Designing a Minibinder Against Pyrophosphatase PpaX

The target was pyrophosphatase PpaX from Mogibacterium, possibly a single domain of the protein.

Target sequence: MKKYIVFDFDGTLLDTDQLIVDSWQAVFKRFRGKEADENLILSTFGETVANTTKELFADEDVDEVLAVYRGYQAEHSKGAYKLYPGVEELLGELKRRGYSLSIVTSRLGNTAMQYLGEMGIKDNFDVIITADDVTSHKPEPGPLLEALRRLGAKREEAIMIGDTRFDIGCSINAGVDSILVCWGRRGGNVPLGGIEPMYRISKPEELFEIIEG

Starting binder, 94 residues: NEELEELKEELEEYKEEVEELKEKAKEAGLEEYFDGELDGLYEYIDSVKKEIDEVEDESEAVIENFKIRVKNIKKQLEELKALYKAYKKAKEEQ

Backbone model:
């Protein structure tokens, strides 16, 4: 029986896809003189900003890259993100039914707290693991295992819900059941690198068929 | 635990520095660029302090995890201070 529902944040609960794409395009314009193929940027979703910088801009000063990225978001983030349709209702119904909710995100703690507060959903979550809380990152199992440790949860009582190969890989590596959500920008057309989620859902309400079915 | 109390004191100092930076940004007319992230950092710092207050397992591994998180908080604060200095300099040169 599942008791603990662990969510990714960006691309799963919060639609930040366009803001993140635009932020990296600002970086590409600055350091490459032109925009990148959007699919290249999308392929990095789920990683920390630092790791994406290492992958795409290894030849540049990481602090300069991050300054451009953060500067773009400082100027353009207001009104640039929202909860996916059905998410707020899903979180409320899960809480009403007595589930424990948690977040495991590759996002830094300051913006994670900012966006959770602005969306009015922060208090739904018993545990929030951000990039600042851990030394290893998805698809490594550490972030999810840390969430379970803080909850006092058994792996078989938990389920991990995310939108990228990093979420599914993290879940598999931790021995936790996985759900891939298919309602974001990629629509489930996400390269998974040969790994498979245990379940796929296309609408938030379908979660109940899995955890109660 | 003496190490956990030292971390809490350090976190309280960082909260004060966040508030000081918010005030500086407001005085410089830059609050719209900084308030969101600074409020988020303040809340994250509070969440770590609350976890320290509530911790029952004071093993070396748990304390080391708190040290890492406090170090990361300091890093984020210093990066925001640097960004502020750059924005303030750019605004003064206009």
């Amino acid at each position: 029986m599942k008791k603990y529902i662990v969510f990714d944040f960006d691309g799963t609960l919060l639609d930040t896809d366009q803001l993140i794409v635009d932020s990296w395009q600002a970086v590409f314009k600055r350091f490459r003189g032109k925009e990148a193929d959007e699919n290249l940027i999308l392929s990095t979703f789920g990683e920390t900003v630092a790791n994406t910088t290492k992958e795409l801009f290894a030849d540049e000063d990481v602090d300069e890259v991050l300054a451009v990225y953060r500067g773009y978001q400082a100027e353009h983030s207001k009104g640039a993100y929202k909860l996916y349709p059905g998410v707020e209702e899903l979180l409320g119904e899960l809480k009403r039914r007595g589930y424990s909710l948690s977040i495991v995100t590759s996002r830094l703690g300051n913006t994670a707290m900012q966006y959770l507060g602005e969306m009015g959903i922060k208090d739904n979550f018993d545990v929030i693991i951000t990039a600042d809380d851990v030394t290893s990152h998805k698809p490594e199992p550490g972030p999810l295992l840390e969430a379970l440790r803080r909850l006092g949860a058994k792996r078989e009582e938990a389920i991990m819900i995310g939108d990228t190969r990093f979420d599914i890989g993290c879940s598999i590596n931790a021995g936790v059941d996985s759900i891939l959500v298919c309602w974001g920008r990629r629509g489930g057309n996400v390269p998974l690198g040969g790994i498979e989620p245990m379940y796929r859902i296309s609408k938030p309400e379908e979660l109940f068929e899995i955890i109660e079915g | 635990n003496e190490e956990l109390e030292e971390l809490k004191e350090e976190l309280e100092e960082y909260k004060e520095e966040v508030e000081e930076l918010k005030e500086k940004a407001k005085e410089a007319g830059l609050e719209e660029y900084f308030d969101g992230e600074l409020d988020g950092l303040y809340e994250y710092i509070d969440s770590v302090k609350k976890e320290i207050d509530e911790v029952e397992d004071e093993s070396e591994a748990v304390i080391e995890n708190f040290k890492i998180r406090v170090k990361n908080i300091k890093k984020q604060l210093e990066e925001l201070k640097a960004l502020y200095k750059a924005y303030k300099k750019a605004k003064e040169e206009q």

The site was mostly helical and rich in charge. It included the target's R70, K122 and R150, the acidic pair D132 and D133, and uncharged surface around A74 and from L108 to M113. The binder faced it with helices 2 and 3. All structures and binding effects described here were inferred by computation, not observed in experiments.

1. The first variant changed three residues on the binder's helix 3: R to Y at position 69, N to L at 72 and E to Q at 79. R69 had formed a salt bridge with the target's D133, N72 a hydrogen bond to the D132 backbone, and E79 a salt bridge with R70. Together, the predictions said, these mutations probably impaired binding severely. No reliable pose emerged, perhaps because three polar links went at once, and the starting design remained the running best.

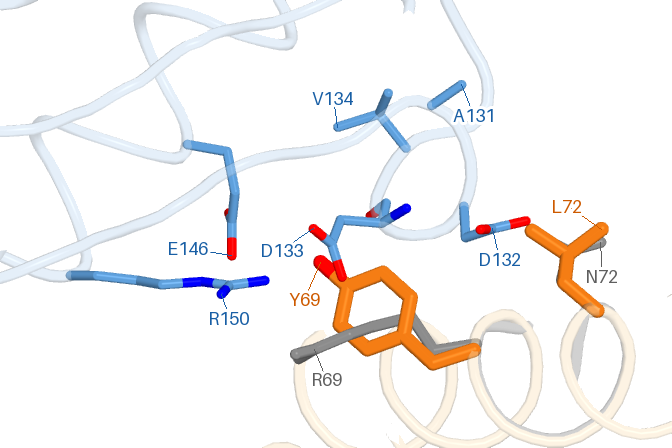
R to Y at 69 and N to L at 72, overlaid on the earlier pose near D132, D133 and R150, with old side chains gray, new ones orange and target residues blue. Dashes in these pictures mark polar contacts in a single prediction; only those that persist from model to model count as bonds in the text.

2. Next came Y to F at position 87 on helix 3, where the tyrosine had only grazed the target's G71 and E75. When it came to this mutation, predicted binding got better. F87 packed against both residues, suggesting that the ring settled more easily onto the target helix without its hydroxyl. This became the running best.

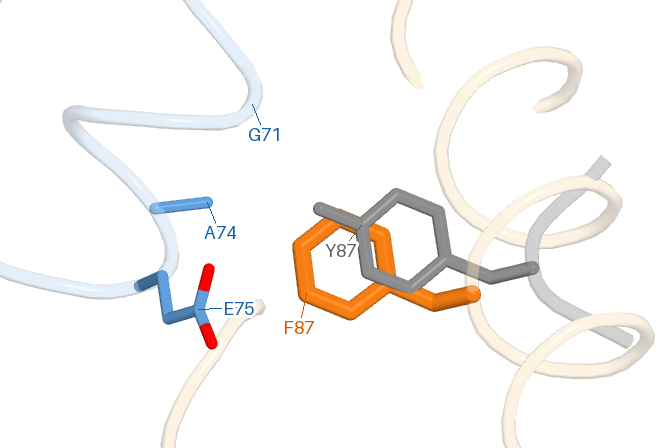
Y to F at 87, with the target's G71, A74 and E75.

3. This variant combined E to V at position 32, S to I at 47 and R to N at 69. The binder's E32 had no stable contact, S47 brushed the target's M113, and R69 paired with D133. Bottom line: far poorer predicted binding, and the variant was dropped. It could not be placed with confidence. Losing the R69 salt bridge was a plausible cause, though not an isolated one.

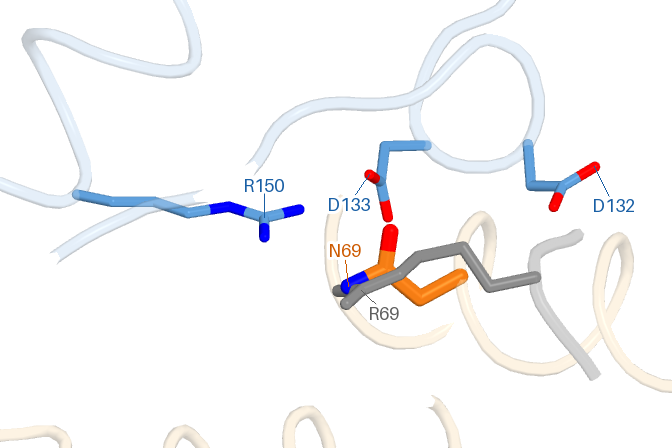
R to N at 69, with the target's D132, D133 and R150.

4. E to P at position 37 altered a well-connected residue of helix 2. E37 had bridged to the target's R70, hydrogen-bonded to N110, rested on T111 and made a backbone hydrogen bond to Q114. The mutation may have rendered the binder much less potent than the running best, according to the model, and was rejected. P37 only packed against Q114, while the binder's Q76 left R70 for N110 and D132. Proline lacks both the charge and the polar tip of glutamate, and it probably strained the helix too.

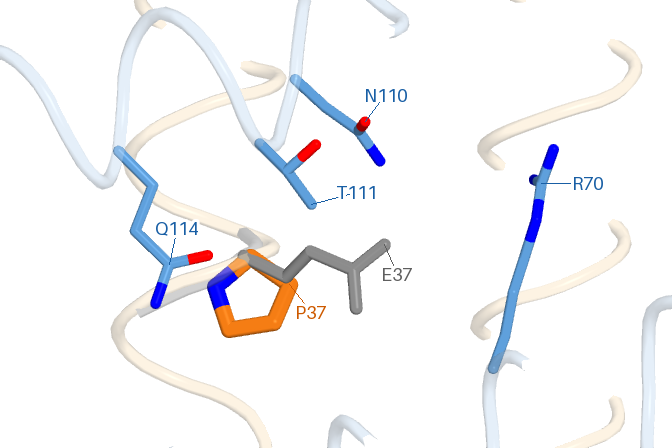
E to P at 37, with the target's R70, N110, T111 and Q114.

5. G to D at position 40 added a side chain where helix 2 passed lightly over the target's G109, N110, M113 and Q114. By prediction, this probably weakened binding greatly, and the glycine stayed. No dependable pose was found. The likely explanation was too little room to bury a charged group between the helices.

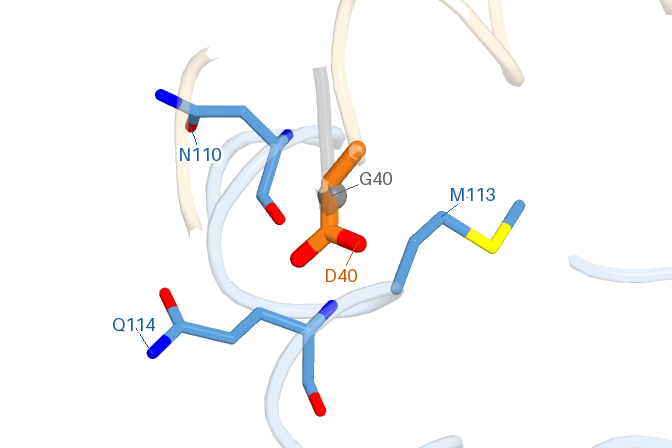
G to D at 40, with the target's N110, M113 and Q114.

6. Three aromatics were replaced: Y to D at position 33, Y to S at 44 and F to T at 87. Y33 had lain on the target's A74 and E75, and F87 on G71 and E75. Y44 had covered G109, M113, D132 and D133, hydrogen-bonding to the last. Here computed binding got far worse, and the set was discarded. The pose was uncertain, presumably because small polar groups could not replace so much packing surface.

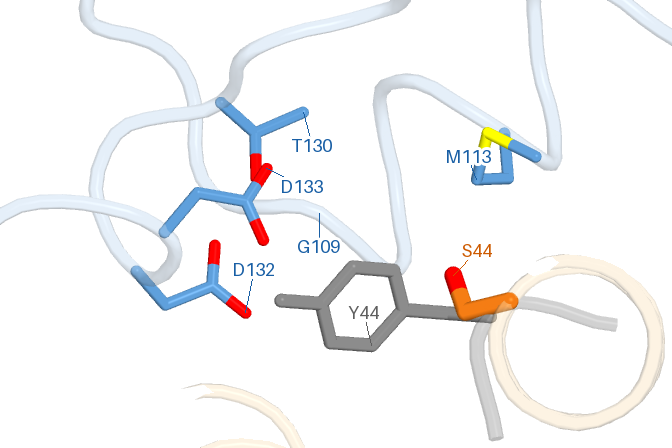
Y to S at 44, with the target's G109, M113, D132 and D133.

7. E to Q at position 37 came with R to H at 69. The old residues had formed salt bridges with the target's R70 and D133, respectively. The bottom line was much poorer predicted binding, leaving the running best unchanged. The model gave no trustworthy pose. Glutamine is neutral and histidine mostly so, which may have cost each binder helix a charged anchor.

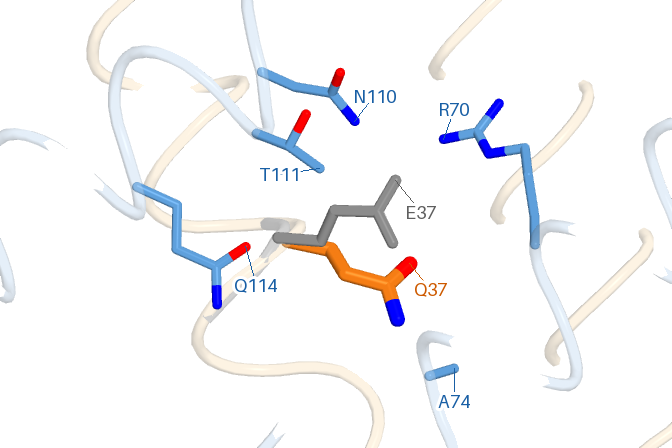
E to Q at 37, overlaid on the earlier pose near the target's R70, N110 and Q114.

8. This variant carried Y to I at position 33, E to Q at 37 and Q to S at 76. Y33 had touched the target's A74 and E75, while E37 and Q76 both engaged R70. In the model, these mutations left the binder about as potent as the running best, which was retained. I33 still met A74, Q37 kept the N110 hydrogen bond and T111 packing, and S76 only skimmed D132. The charge at 37 was thus dispensable in this combination, hinting that R69 was the costlier loss in variant 7.

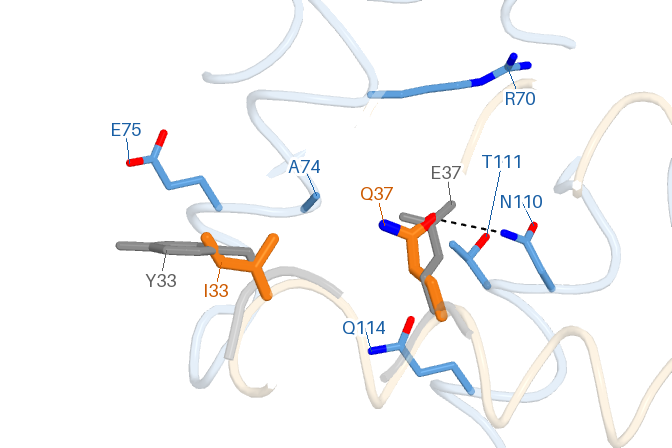
E to Q at 37 and Y to I at 33, with the target's R70, A74, E75 and N110.

9. E to I at position 51, on helix 2, replaced the binder's salt-bridge partner for the target's R150. The computed result was that this probably impaired binding, so E51 was kept. I51 hardly reached R150. The binder's R69 also lost its bridge to D133, and N65 and N72 lost their hydrogen bonds to the target backbone. E51 may therefore have steadied this whole region, perhaps by offsetting the repulsion between R150 and R69.

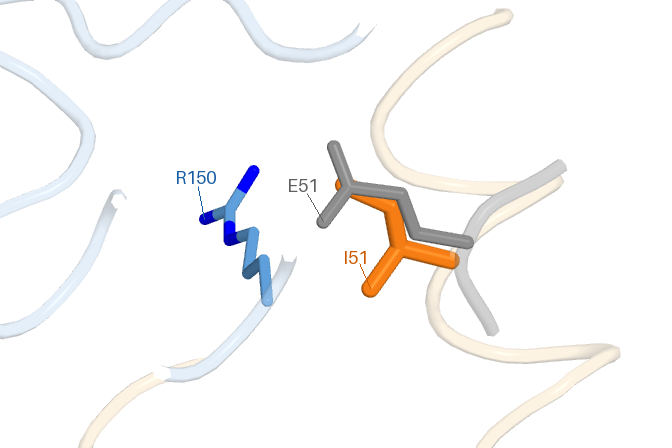
E to I at 51, with the target's R150.

10. Y to K at position 33 was combined with N to Q at 72 and L to Q at 80. Y33 had packed on the target's A74 and E75, N72 had bonded to the D132 backbone, and L80 lay at the fringe of R70 and N110. With these mutations, predicted binding got much worse, and none was kept. There was no convincing pose. The longer amide at 72 might have missed its bond, or a polar residue at 80 might have loosened the binder's own packing.

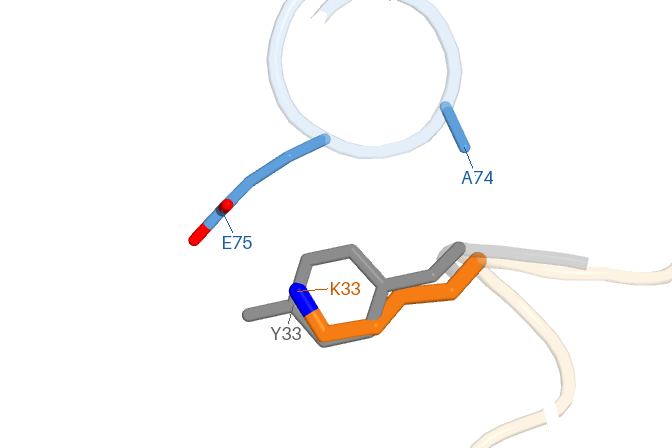
Y to K at 33, with the target's A74 and E75.

11. The next mutations were G to N at position 36, E to Q at 43 and L to H at 80. G36 had lightly touched the target's Q114 and E118, and L80 its R70 and N110. E43 had packed on M113 and bridged to K122. Bottom line: far poorer modelled binding, and the variant was set aside. Without a reliable pose the cause stayed open, although crowding at 36 and a second polar replacement of L80 were candidates.

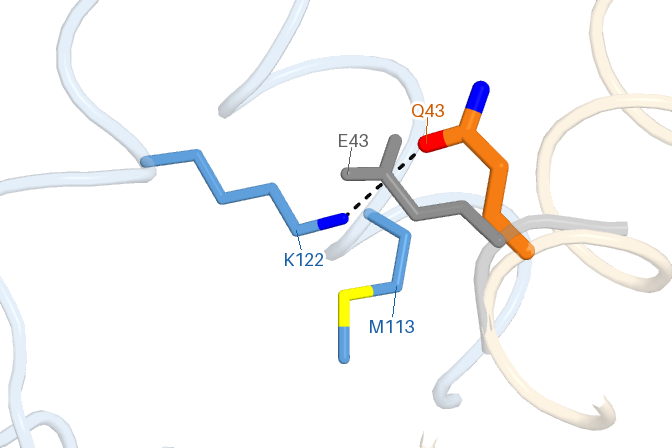
E to Q at 43, with the target's M113 and K122.

12. This variant made E to Q at position 37, S to P at 47 and F to Y at 87. E37 had engaged the target's R70 and N110, S47 had grazed M113, and F87 had packed on G71 and E75. Relative to the running best, the set was predicted to render the binder far less potent, and it was rejected. No pose was well supported. Proline within helix 2 was the natural suspect, though the return to tyrosine also undid an earlier gain.

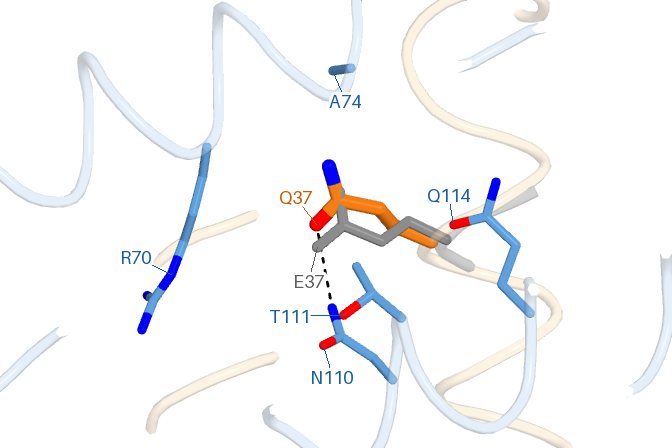
E to Q at 37, with the target's R70, N110 and Q114.

13. E to W at position 79 replaced a helix 3 residue that bridged to the target's R70 but also sat near the like-charged D63. The mutation probably impaired binding, by the model's estimate, and E79 stayed. W79 packed on D63, L66 and A67. Apparently the added surface and the relief from repulsion did not repay the lost salt bridge.

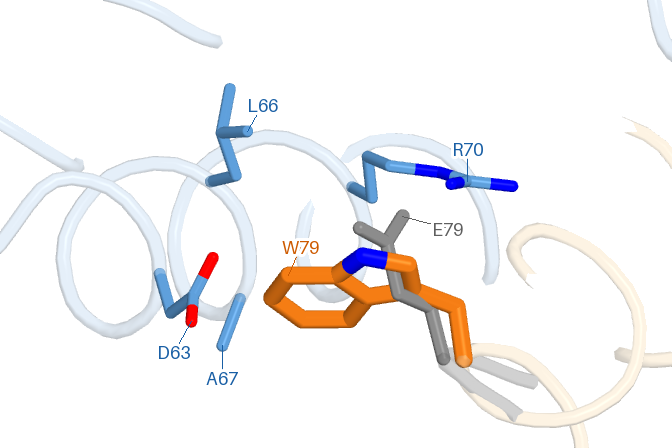
E to W at 79, with the target's D63, L66, A67 and R70.

14. S to D at position 47 was paired with N to L at 65. S47 had brushed the target's M113, and N65 had hydrogen-bonded to the D133 backbone. When it came to this pair, predicted binding got better, giving a new running best. D47 formed a salt bridge with K122, while L65 made only light contact with D133, T135 and E146. The new charge pair could have outweighed the lost hydrogen bond, but neither mutation was tried alone.

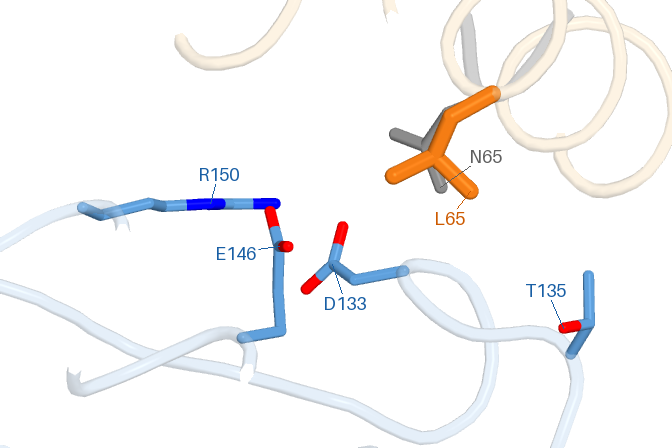
N to L at 65, with the target's D133, T135 and E146.

15. Three helix 2 residues changed: Y to A at position 33, E to T at 43 and Y to H at 44. Y33 had covered the target's A74 and E75, E43 had bridged to K122, and Y44 had packed around G109 and M113 while bonding to D133. The bottom line was improved predicted binding, and all three were carried forward. A33 retained A74, T43 packed on M113 and K122, and H44 kept the D133 hydrogen bond and most of the packing. The binder's E32 now rested on K78. Smaller side chains may have allowed a closer fit, with D47 still supplying a charge for K122, but the credit could not be divided.

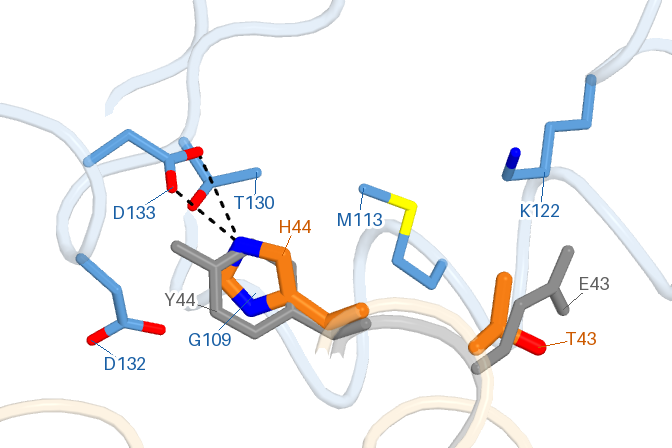
Y to H at 44 and E to T at 43, with the target's M113, K122, D132 and D133.

16. E to G at position 32 removed a side chain that by now packed against the target's K78 and formed a salt bridge with it. The mutation left the binder roughly as potent as the running best in the predictions, and was not adopted. G32 made just a glancing contact with A74. The bridge probably contributed little, as is common for exposed pairs at an interface's edge.

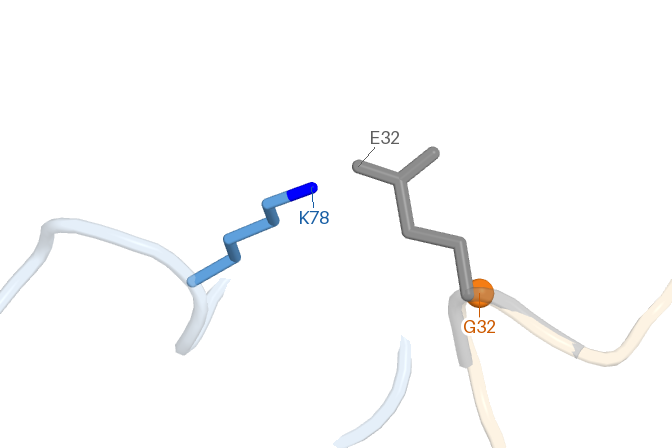
E to G at 32, with the target's K78.

17. V to P at position 62 came with R to E at 69, both on helix 3. V62 had skimmed the target's R149, and R69 had paired with D133. These mutations probably impaired binding heavily, the model indicated, and were dropped. No credible pose remained. Glutamate would be expected to repel D133, and proline could have disturbed the helix.

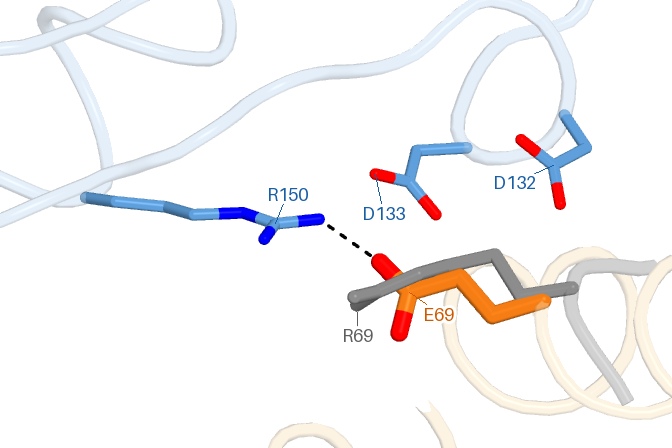
R to E at 69, with the target's D132, D133 and R150.

The overall best was variant 15, with a confidently modelled interface and far better predicted binding than the start. It carried A33, T43, H44, D47, L65 and F87.

Final sequence: NEELEELKEELEEYKEEVEELKEKAKEAGLEEAFDGELDGLYTHIDDVKKEIDEVEDESEAVIELFKIRVKNIKKQLEELKALYKAFKKAKEEQ

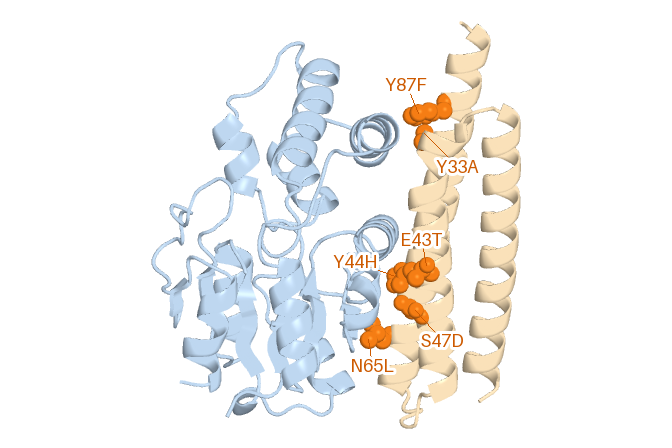
The final complex, with the target pale blue, the binder pale orange and side chains that differ from the start as orange spheres.

What did this target want? The predictions favored acidic binder residues facing its basic ones: E51 opposite R150, E79 opposite R70 and, less certainly, D47 opposite K122. Position 37 suited glutamate, or in one combination glutamine, either able to hydrogen-bond to N110. Around the target's D132 and D133, the favored arrangement was arginine at 69, asparagine at 72 and a hydrogen-bonding ring at 44. Every variant lacking R69 fared far worse, although each carried other mutations.

For packing, the predictions preferred phenylalanine to tyrosine at 87 and accepted small residues at 33 and 43. They argued against aspartate in place of G40, hydrophobic replacements for E51 or E79, and proline in the contact helices, most directly at 37. More tentatively, they also disfavored polar replacements for L80.